Interviewer: The target is a DUF4258 domain-containing protein from Desulfurococcaceae: MKIRYTLHALERIHQRGIAKELVEECIRNPDRDEKLEYAHRCIKKLNDMVLIVIYRKDNDSIMILTAFKSTKSINIYRIAAFTY

The starting binder is this nanobody: QVQLVESGGGSVQAGGSLRLSCAASGSTSSINAMAWFRQAPGKGREGVAVIGRKAYYADAVKGRFTISQDNAKNTLYLQMNSLKPEDTAMYYCAALPHLVDAGTWADENMWDYWGQGTQVTVSS

This is the structural model for those sequences.
């Protein structure tokens, strides 16, 4: 499985101080990985926040569209953990 | 690069209406989602509404605000009806080169392009 980045994604992770290694660790070992209507959303918990990676599957590869860290989106992680 | 310029802000009394506009220029064909955010004094920036393939709204504005855009997706609108004093904020236009989902659209940390904002003041 090959991980690729759009130019946009490279610029955003650089500006946001997110290492590619961290993005790729989220892809390989996510706390959550969900298929959305148009993409996939990978979530990894980082202490008091989450790393969110948005990606698309293309044949034998994964294309990273963007990644960001957030305290606001930690609710998505918590809600999914309490599935009833 | 995408440039966003908001307009249409102003002062109105509670119960009134305003229509905000956001003109997009530059590489606008790369835009796949646009949104309105707002920031009240002393508060963080919060999502108001987003449009891409679907529209999503913050609970506080559902039924009162309507997001829309023209066919070329060069201009984003926010129709604000039944305005309340708590709607007072600087309103920002934002854009992304990818689609969004219901869970993360309101997270300002995801958005790439931002306008300078237009002030909305609602007096009681």
């Amino acid at each position: 499985m090959k991980i690729r980045y759009t130019l946009h994604a490279l610029e955003r992770i650089h500006q946001r101080g997110i290492a590619k290694e961290l993005v790729e660790e989220c892809i390989r070992n996510p706390d959550r990985d969900e298929k959305l209507e148009y993409a996939h959303r990978c979530i990894k918990k980082l202490n008091d926040m989450v790393l969110i990676v948005i990606y698309r599957k293309d044949n034998d590869s994964i294309m990273i569209l963007t990644a960001f860290k957030s305290t606001k989106s930690i609710n998505i992680y918590r809600i999914a953990a309490f599935t009833y | 690069q995408v440039q966003l310029v908001e307009s249409g802000g102003g002062s109105v009394q509670a119960g009134g209406s305003l229509r905000l506009s956001c003109a997009a220029s530059g590489s606008t064909s790369s835009i796949n989602a646009m949104a309105w955010f707002r920031q009240a004094p002393g508060k963080g920036r919060e999502g108001v509404a987003v449009i891409g393939r679907k529209a999503y709204y913050a609970d506080a504005v559902k039924g009162r605000f309507t997001i829309s855009q023209d066919n070329a997706k060069n201009t984003l609108y926010l129709q604000m009806n039944s305005l309340k004093p708590e709607d007072t904020a600087m309103y920002y236009c934002a854009a992304l080169p990818h689609l969004v989902d219901a869970g993360t659209w309101a997270d300002e940390n995801m958005w790439d392009y931002w306008g300078q904002g237009t002030q909305v003041t609602v007096s009681s």

Where do they meet?

Designer: Mostly along the nanobody's CDR3 loop, which lies across target strand residues T66, F68 and S70 and reaches the target's helix residues H8, R12 and R16 and loop residues L36, Y38 and K72. In CDR2, binder K54 forms a salt bridge with target E37. Numbering is sequential along each chain, not an antibody scheme. Every complex here is a model, and every binding outcome a prediction rather than a measurement.

Interviewer: What does L99Y+D107E do to the binder?

Designer: L99 rests against target Y38, while D107 contacts target F68 and hydrogen-bonds to S70. The variant is predicted to impair binding. It has no reliable pose, so crowding by the larger side chains is only a guess.

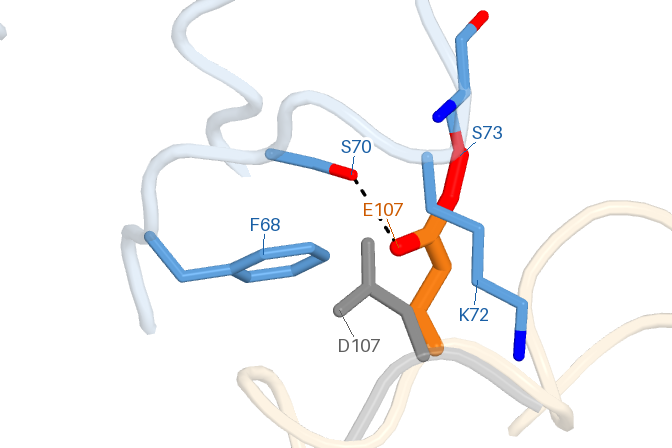
D107E near target F68, S70 and K72, with the old side chain gray, the new one orange and target residues blue. In every panel, a dashed line is a polar contact in that particular model; the description keeps to bonds found in a majority of the models.

Interviewer: And T104I+M110V?

Designer: T104 grazes target R41; M110 lies against target F68, with a backbone hydrogen bond to R16. This pair comes out behind in the prediction. Its placement is uncertain, and neither mutation can be singled out.

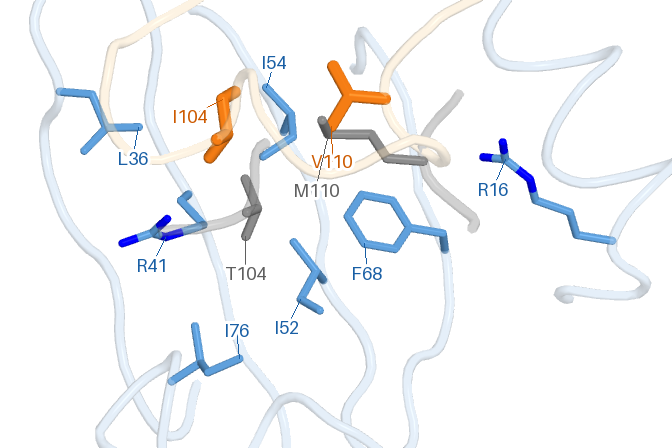
T104I+M110V with target R16, R41 and F68.

Interviewer: What about D101E+T104Y?

Designer: D101 touches target L36 and Y38, and T104 sits by target R41. Predicted binding falls sharply. The new contacts are unresolved, but this stretch may have little room for extra bulk.

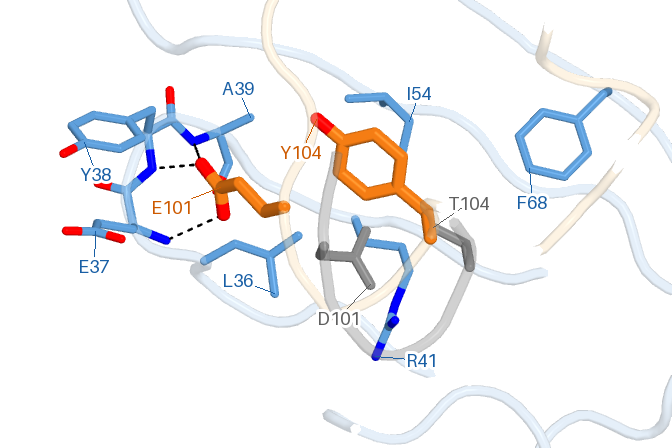
D101E+T104Y with target L36, Y38 and R41.

Interviewer: How does D101I+M110Q fare?

Designer: It replaces the aspartate by target L36 and Y38 and the methionine on target F68, and is predicted to diminish binding. No dependable pose emerges. Either losing a polar group at 101 or adding one at 110 could be responsible.

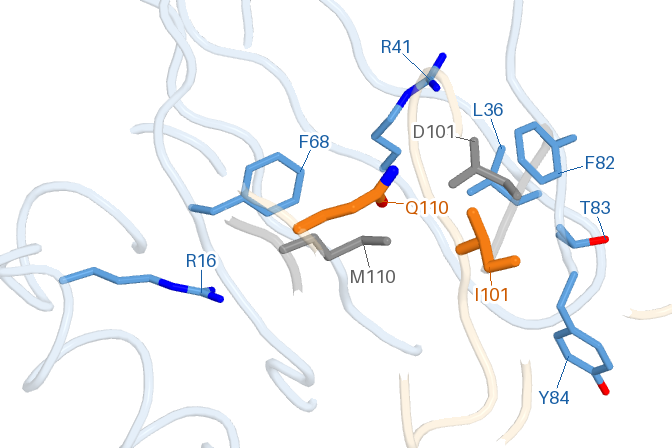
D101I+M110Q with target R16, L36 and F68.

Interviewer: And N109Q alone?

Designer: N109 contacts target F68 and makes a backbone hydrogen bond to R16. Glutamine comes out behind in the prediction, without a clear pose. It keeps the amide, so its added length may be the difficulty.

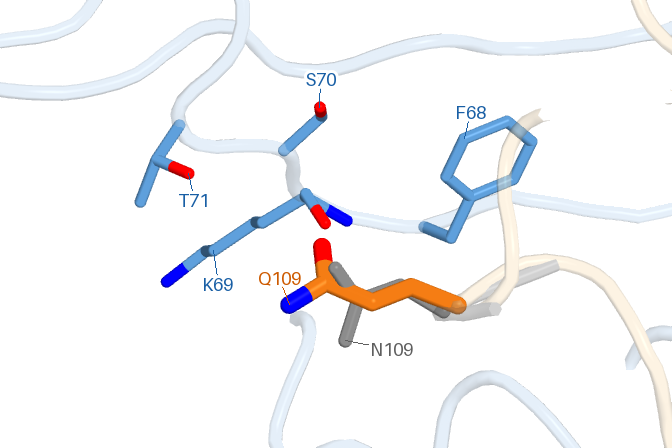
N109Q beside target F68, K69, S70 and T71.

Interviewer: What happens with P97D+H98Y?

Designer: P97 leans on target H8, and H98 on target T66. Together the mutations are predicted to impair binding, and the model is too uncertain to show why. The starting sequence remains the working design.

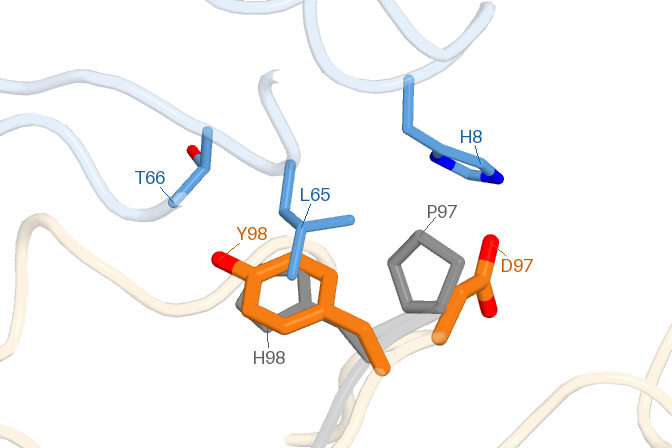
P97D+H98Y with target H8, L65 and T66.

Interviewer: What about H98F+A106P?

Designer: H98 touches target T66, whereas A106 has no consistent target contact. This variant is predicted to boost binding and becomes the working design. F98 reaches target H8, L65 and T66, suggesting that a nonpolar ring covers this patch better. P106 makes no lasting contact but might stiffen the loop; this comparison cannot separate the two.

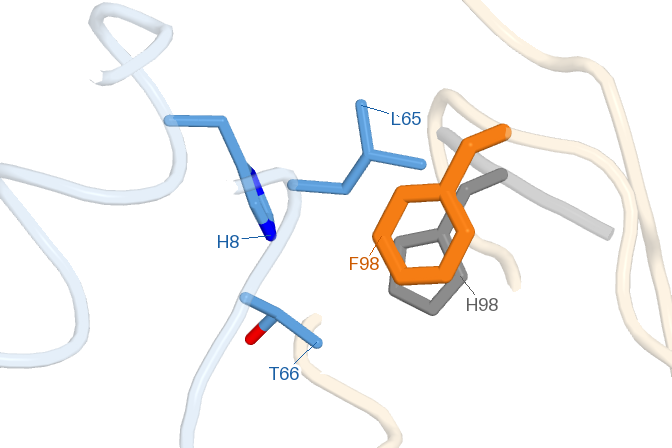
H98F with target H8, L65 and T66.

Interviewer: And R53L, in CDR2?

Designer: Binder R53 lies against target Y38. Predicted binding is essentially unchanged, so arginine stays. Leucine touches the same tyrosine, which suggests the contact needs no positive charge.

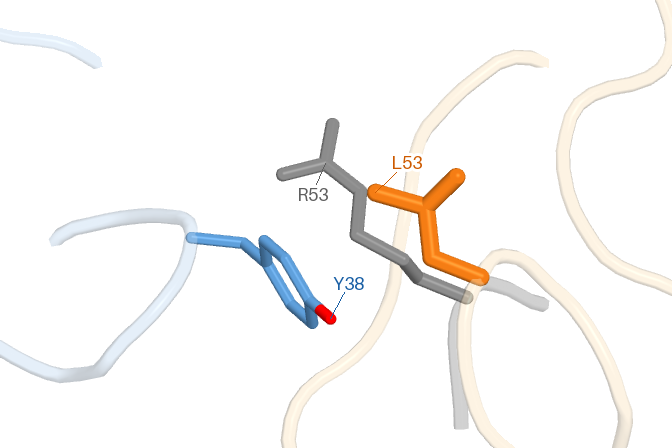
R53L beside target Y38.

Interviewer: What does E108D do?

Designer: E108 forms a salt bridge with target K72. Shortening it is predicted to improve binding, and D108 joins the working design. The bridge persists, while binder D107 gains a hydrogen bond to target S73 and loses its contacts with Y77. The shorter acid may hold the same charge pair with less flexibility.

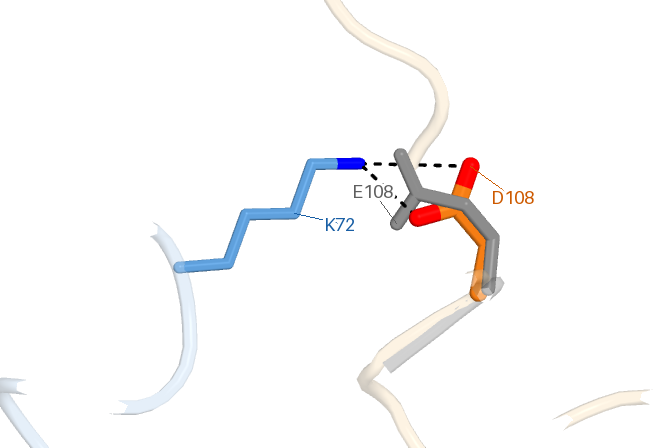
E108D beside target K72.

Interviewer: How about V100L+D101S?

Designer: V100 only brushes target Y38. In the working design, D101 hydrogen-bonds to the backbone of target E37, Y38 and A39, despite E37's nearby negative charge. The variant comes out far behind in the prediction, with no trustworthy pose. Serine may be too short to keep those bonds, though leucine could also contribute.

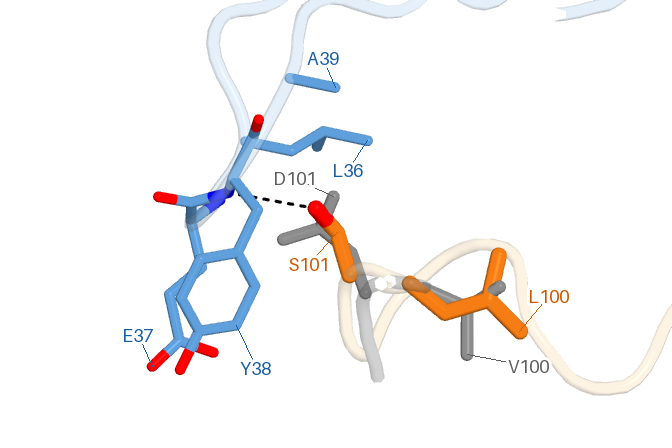
V100L+D101S with target L36, E37, Y38 and A39.

Interviewer: And D112V?

Designer: D112 hydrogen-bonds to target H8 and forms salt bridges with R12 and R16. Valine is predicted to diminish binding greatly. Its placement is unsettled, but a nonpolar side chain cannot make those bonds, which probably explains the loss.

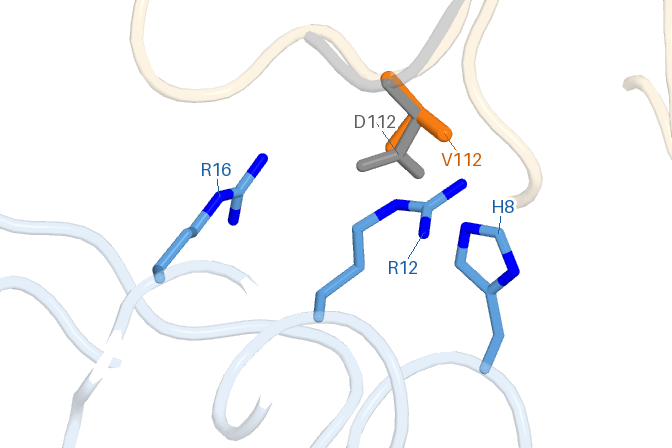
D112V laid onto the earlier design's pose, with target H8, R12 and R16.

Interviewer: What about D112R?

Designer: This replaces the same aspartate facing target H8, R12 and R16. It is predicted to impair binding severely, again without a reliable pose. Repulsion from the arginines is plausible, although the valine result suggests that losing the acid is damaging enough.

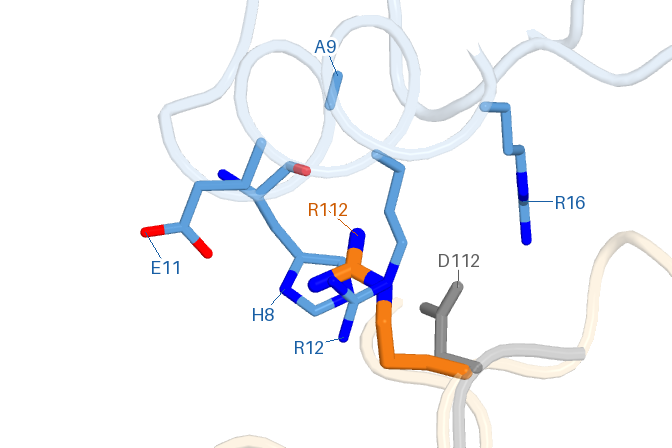
D112R laid onto the earlier design's pose, with target H8, E11, R12 and R16.

Interviewer: How does G103S fare?

Designer: G103 makes only glancing contact with target R41 and I76. Serine comes out ahead in the prediction and is carried forward. It hydrogen-bonds to target R41, which may anchor the loop. Elsewhere, binder D107 gains contacts with target I76 and Y77, and D101 loses both its hydrogen bond and its unfavorable charge pairing with target E37. Binder R45 also loses a backbone hydrogen bond to target K72.

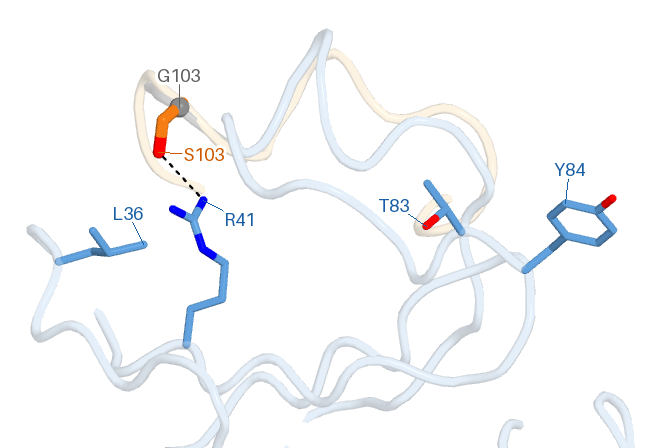
G103S with target L36, R41, T83 and Y84.

Interviewer: And W105F?

Designer: W105 has no persistent contact with the target. The mutation is predicted to diminish binding. Phenylalanine has none either, so contacts don't explain this; perhaps tryptophan supports the loop's shape.

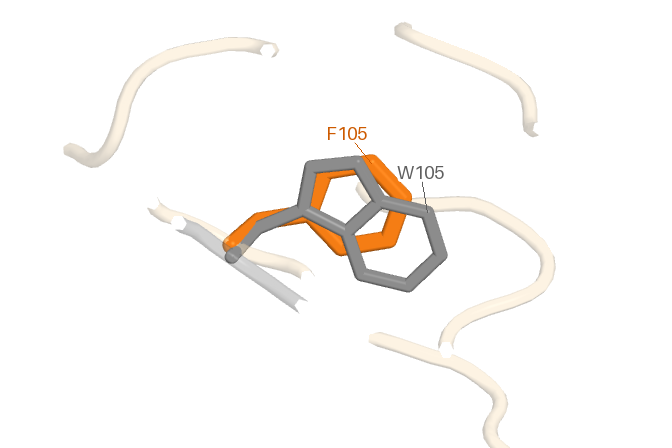
W105F, with no target residue close enough to be drawn.

Interviewer: What happens with N109G?

Designer: N109 still sits against target F68, its backbone bonded to R16. Glycine is predicted to impair binding heavily. It scarcely reaches either residue, and among other shifts, binder Y56 and T104 lose hydrogen bonds to target E37 and R41, respectively. Taken with the glutamine result, this suggests asparagine's size suits the site.

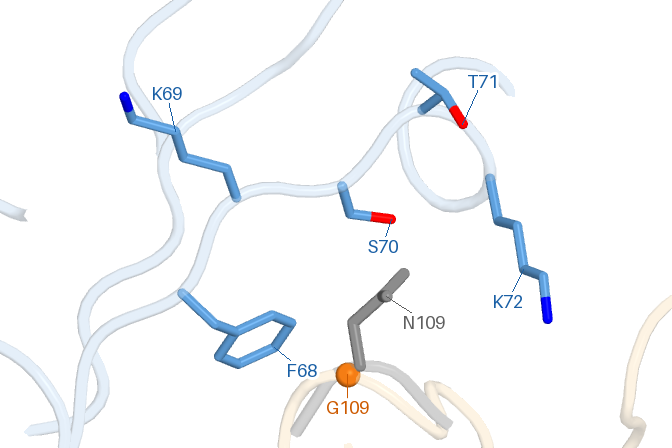
N109G beside target F68, K69, S70 and K72.

Interviewer: What about T104F?

Designer: T104 now hydrogen-bonds to target R41. The variant comes out far behind in the prediction. Phenylalanine contacts target L36 and I54, but apparently that cannot replace the hydrogen bond. A preference for a small polar residue also fits the earlier isoleucine and tyrosine variants, though each carried another mutation.

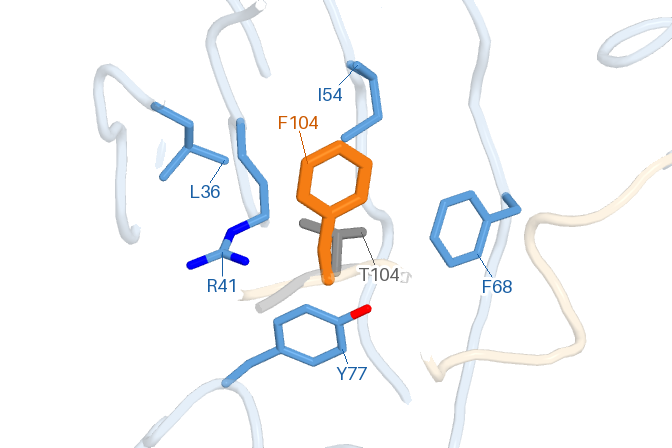
T104F with target L36, R41 and I54.

Interviewer: And F98H?

Designer: F98 rests on target L65 and T66. Restoring histidine is predicted to diminish binding, so phenylalanine stays. Histidine only skims those residues. Because P106 is retained, this isolates a benefit from F98, probably better nonpolar packing, while proline's contribution remains unknown.

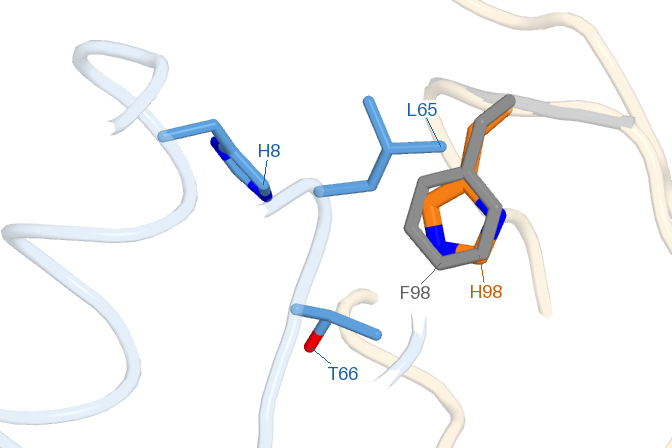
F98H with target H8, L65 and T66.

Interviewer: Which design is best overall?

Designer: The one carrying H98F+G103S+A106P+E108D, which is predicted to bind far better than the start and has a confidently modeled interface: QVQLVESGGGSVQAGGSLRLSCAASGSTSSINAMAWFRQAPGKGREGVAVIGRKAYYADAVKGRFTISQDNAKNTLYLQMNSLKPEDTAMYYCAALPFLVDASTWPDDNMWDYWGQGTQVTVSS

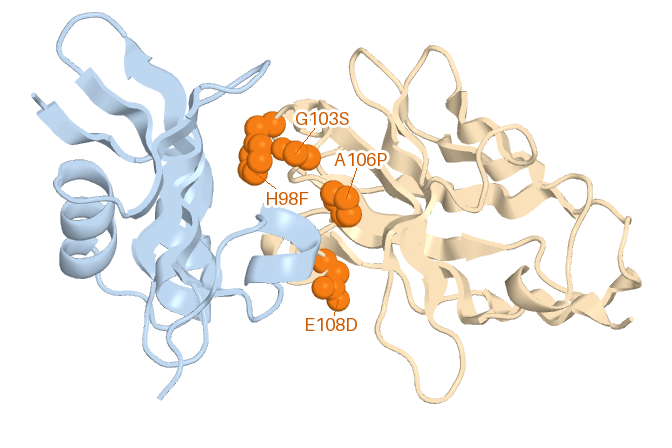
The whole final complex, with the target pale blue, the binder pale orange and side chains that differ from the start as orange spheres.

Interviewer: So what does this target want from a binder?

Designer: The predictions favor acids facing its positive charges: D112 at target R12 and R16, and the short D108 at target K72. They favor a nonpolar ring at binder position 98, against target L65 and T66, and small hydroxyl side chains at 103 and 104 to hydrogen-bond with target R41.

The best model also keeps binder D107, N109 and M110 around target F68, and binder L99 and D101 by target Y38 and L36. Of these, only N109 is changed in isolation, so the case for the others is weaker. Binder position 53 tolerates either arginine or leucine.

The predictions argue against removing the acid at 112, putting bulk at 104, and lengthening or removing the side chain at 109. They also favor keeping W105, even though it makes no steady contact with the target.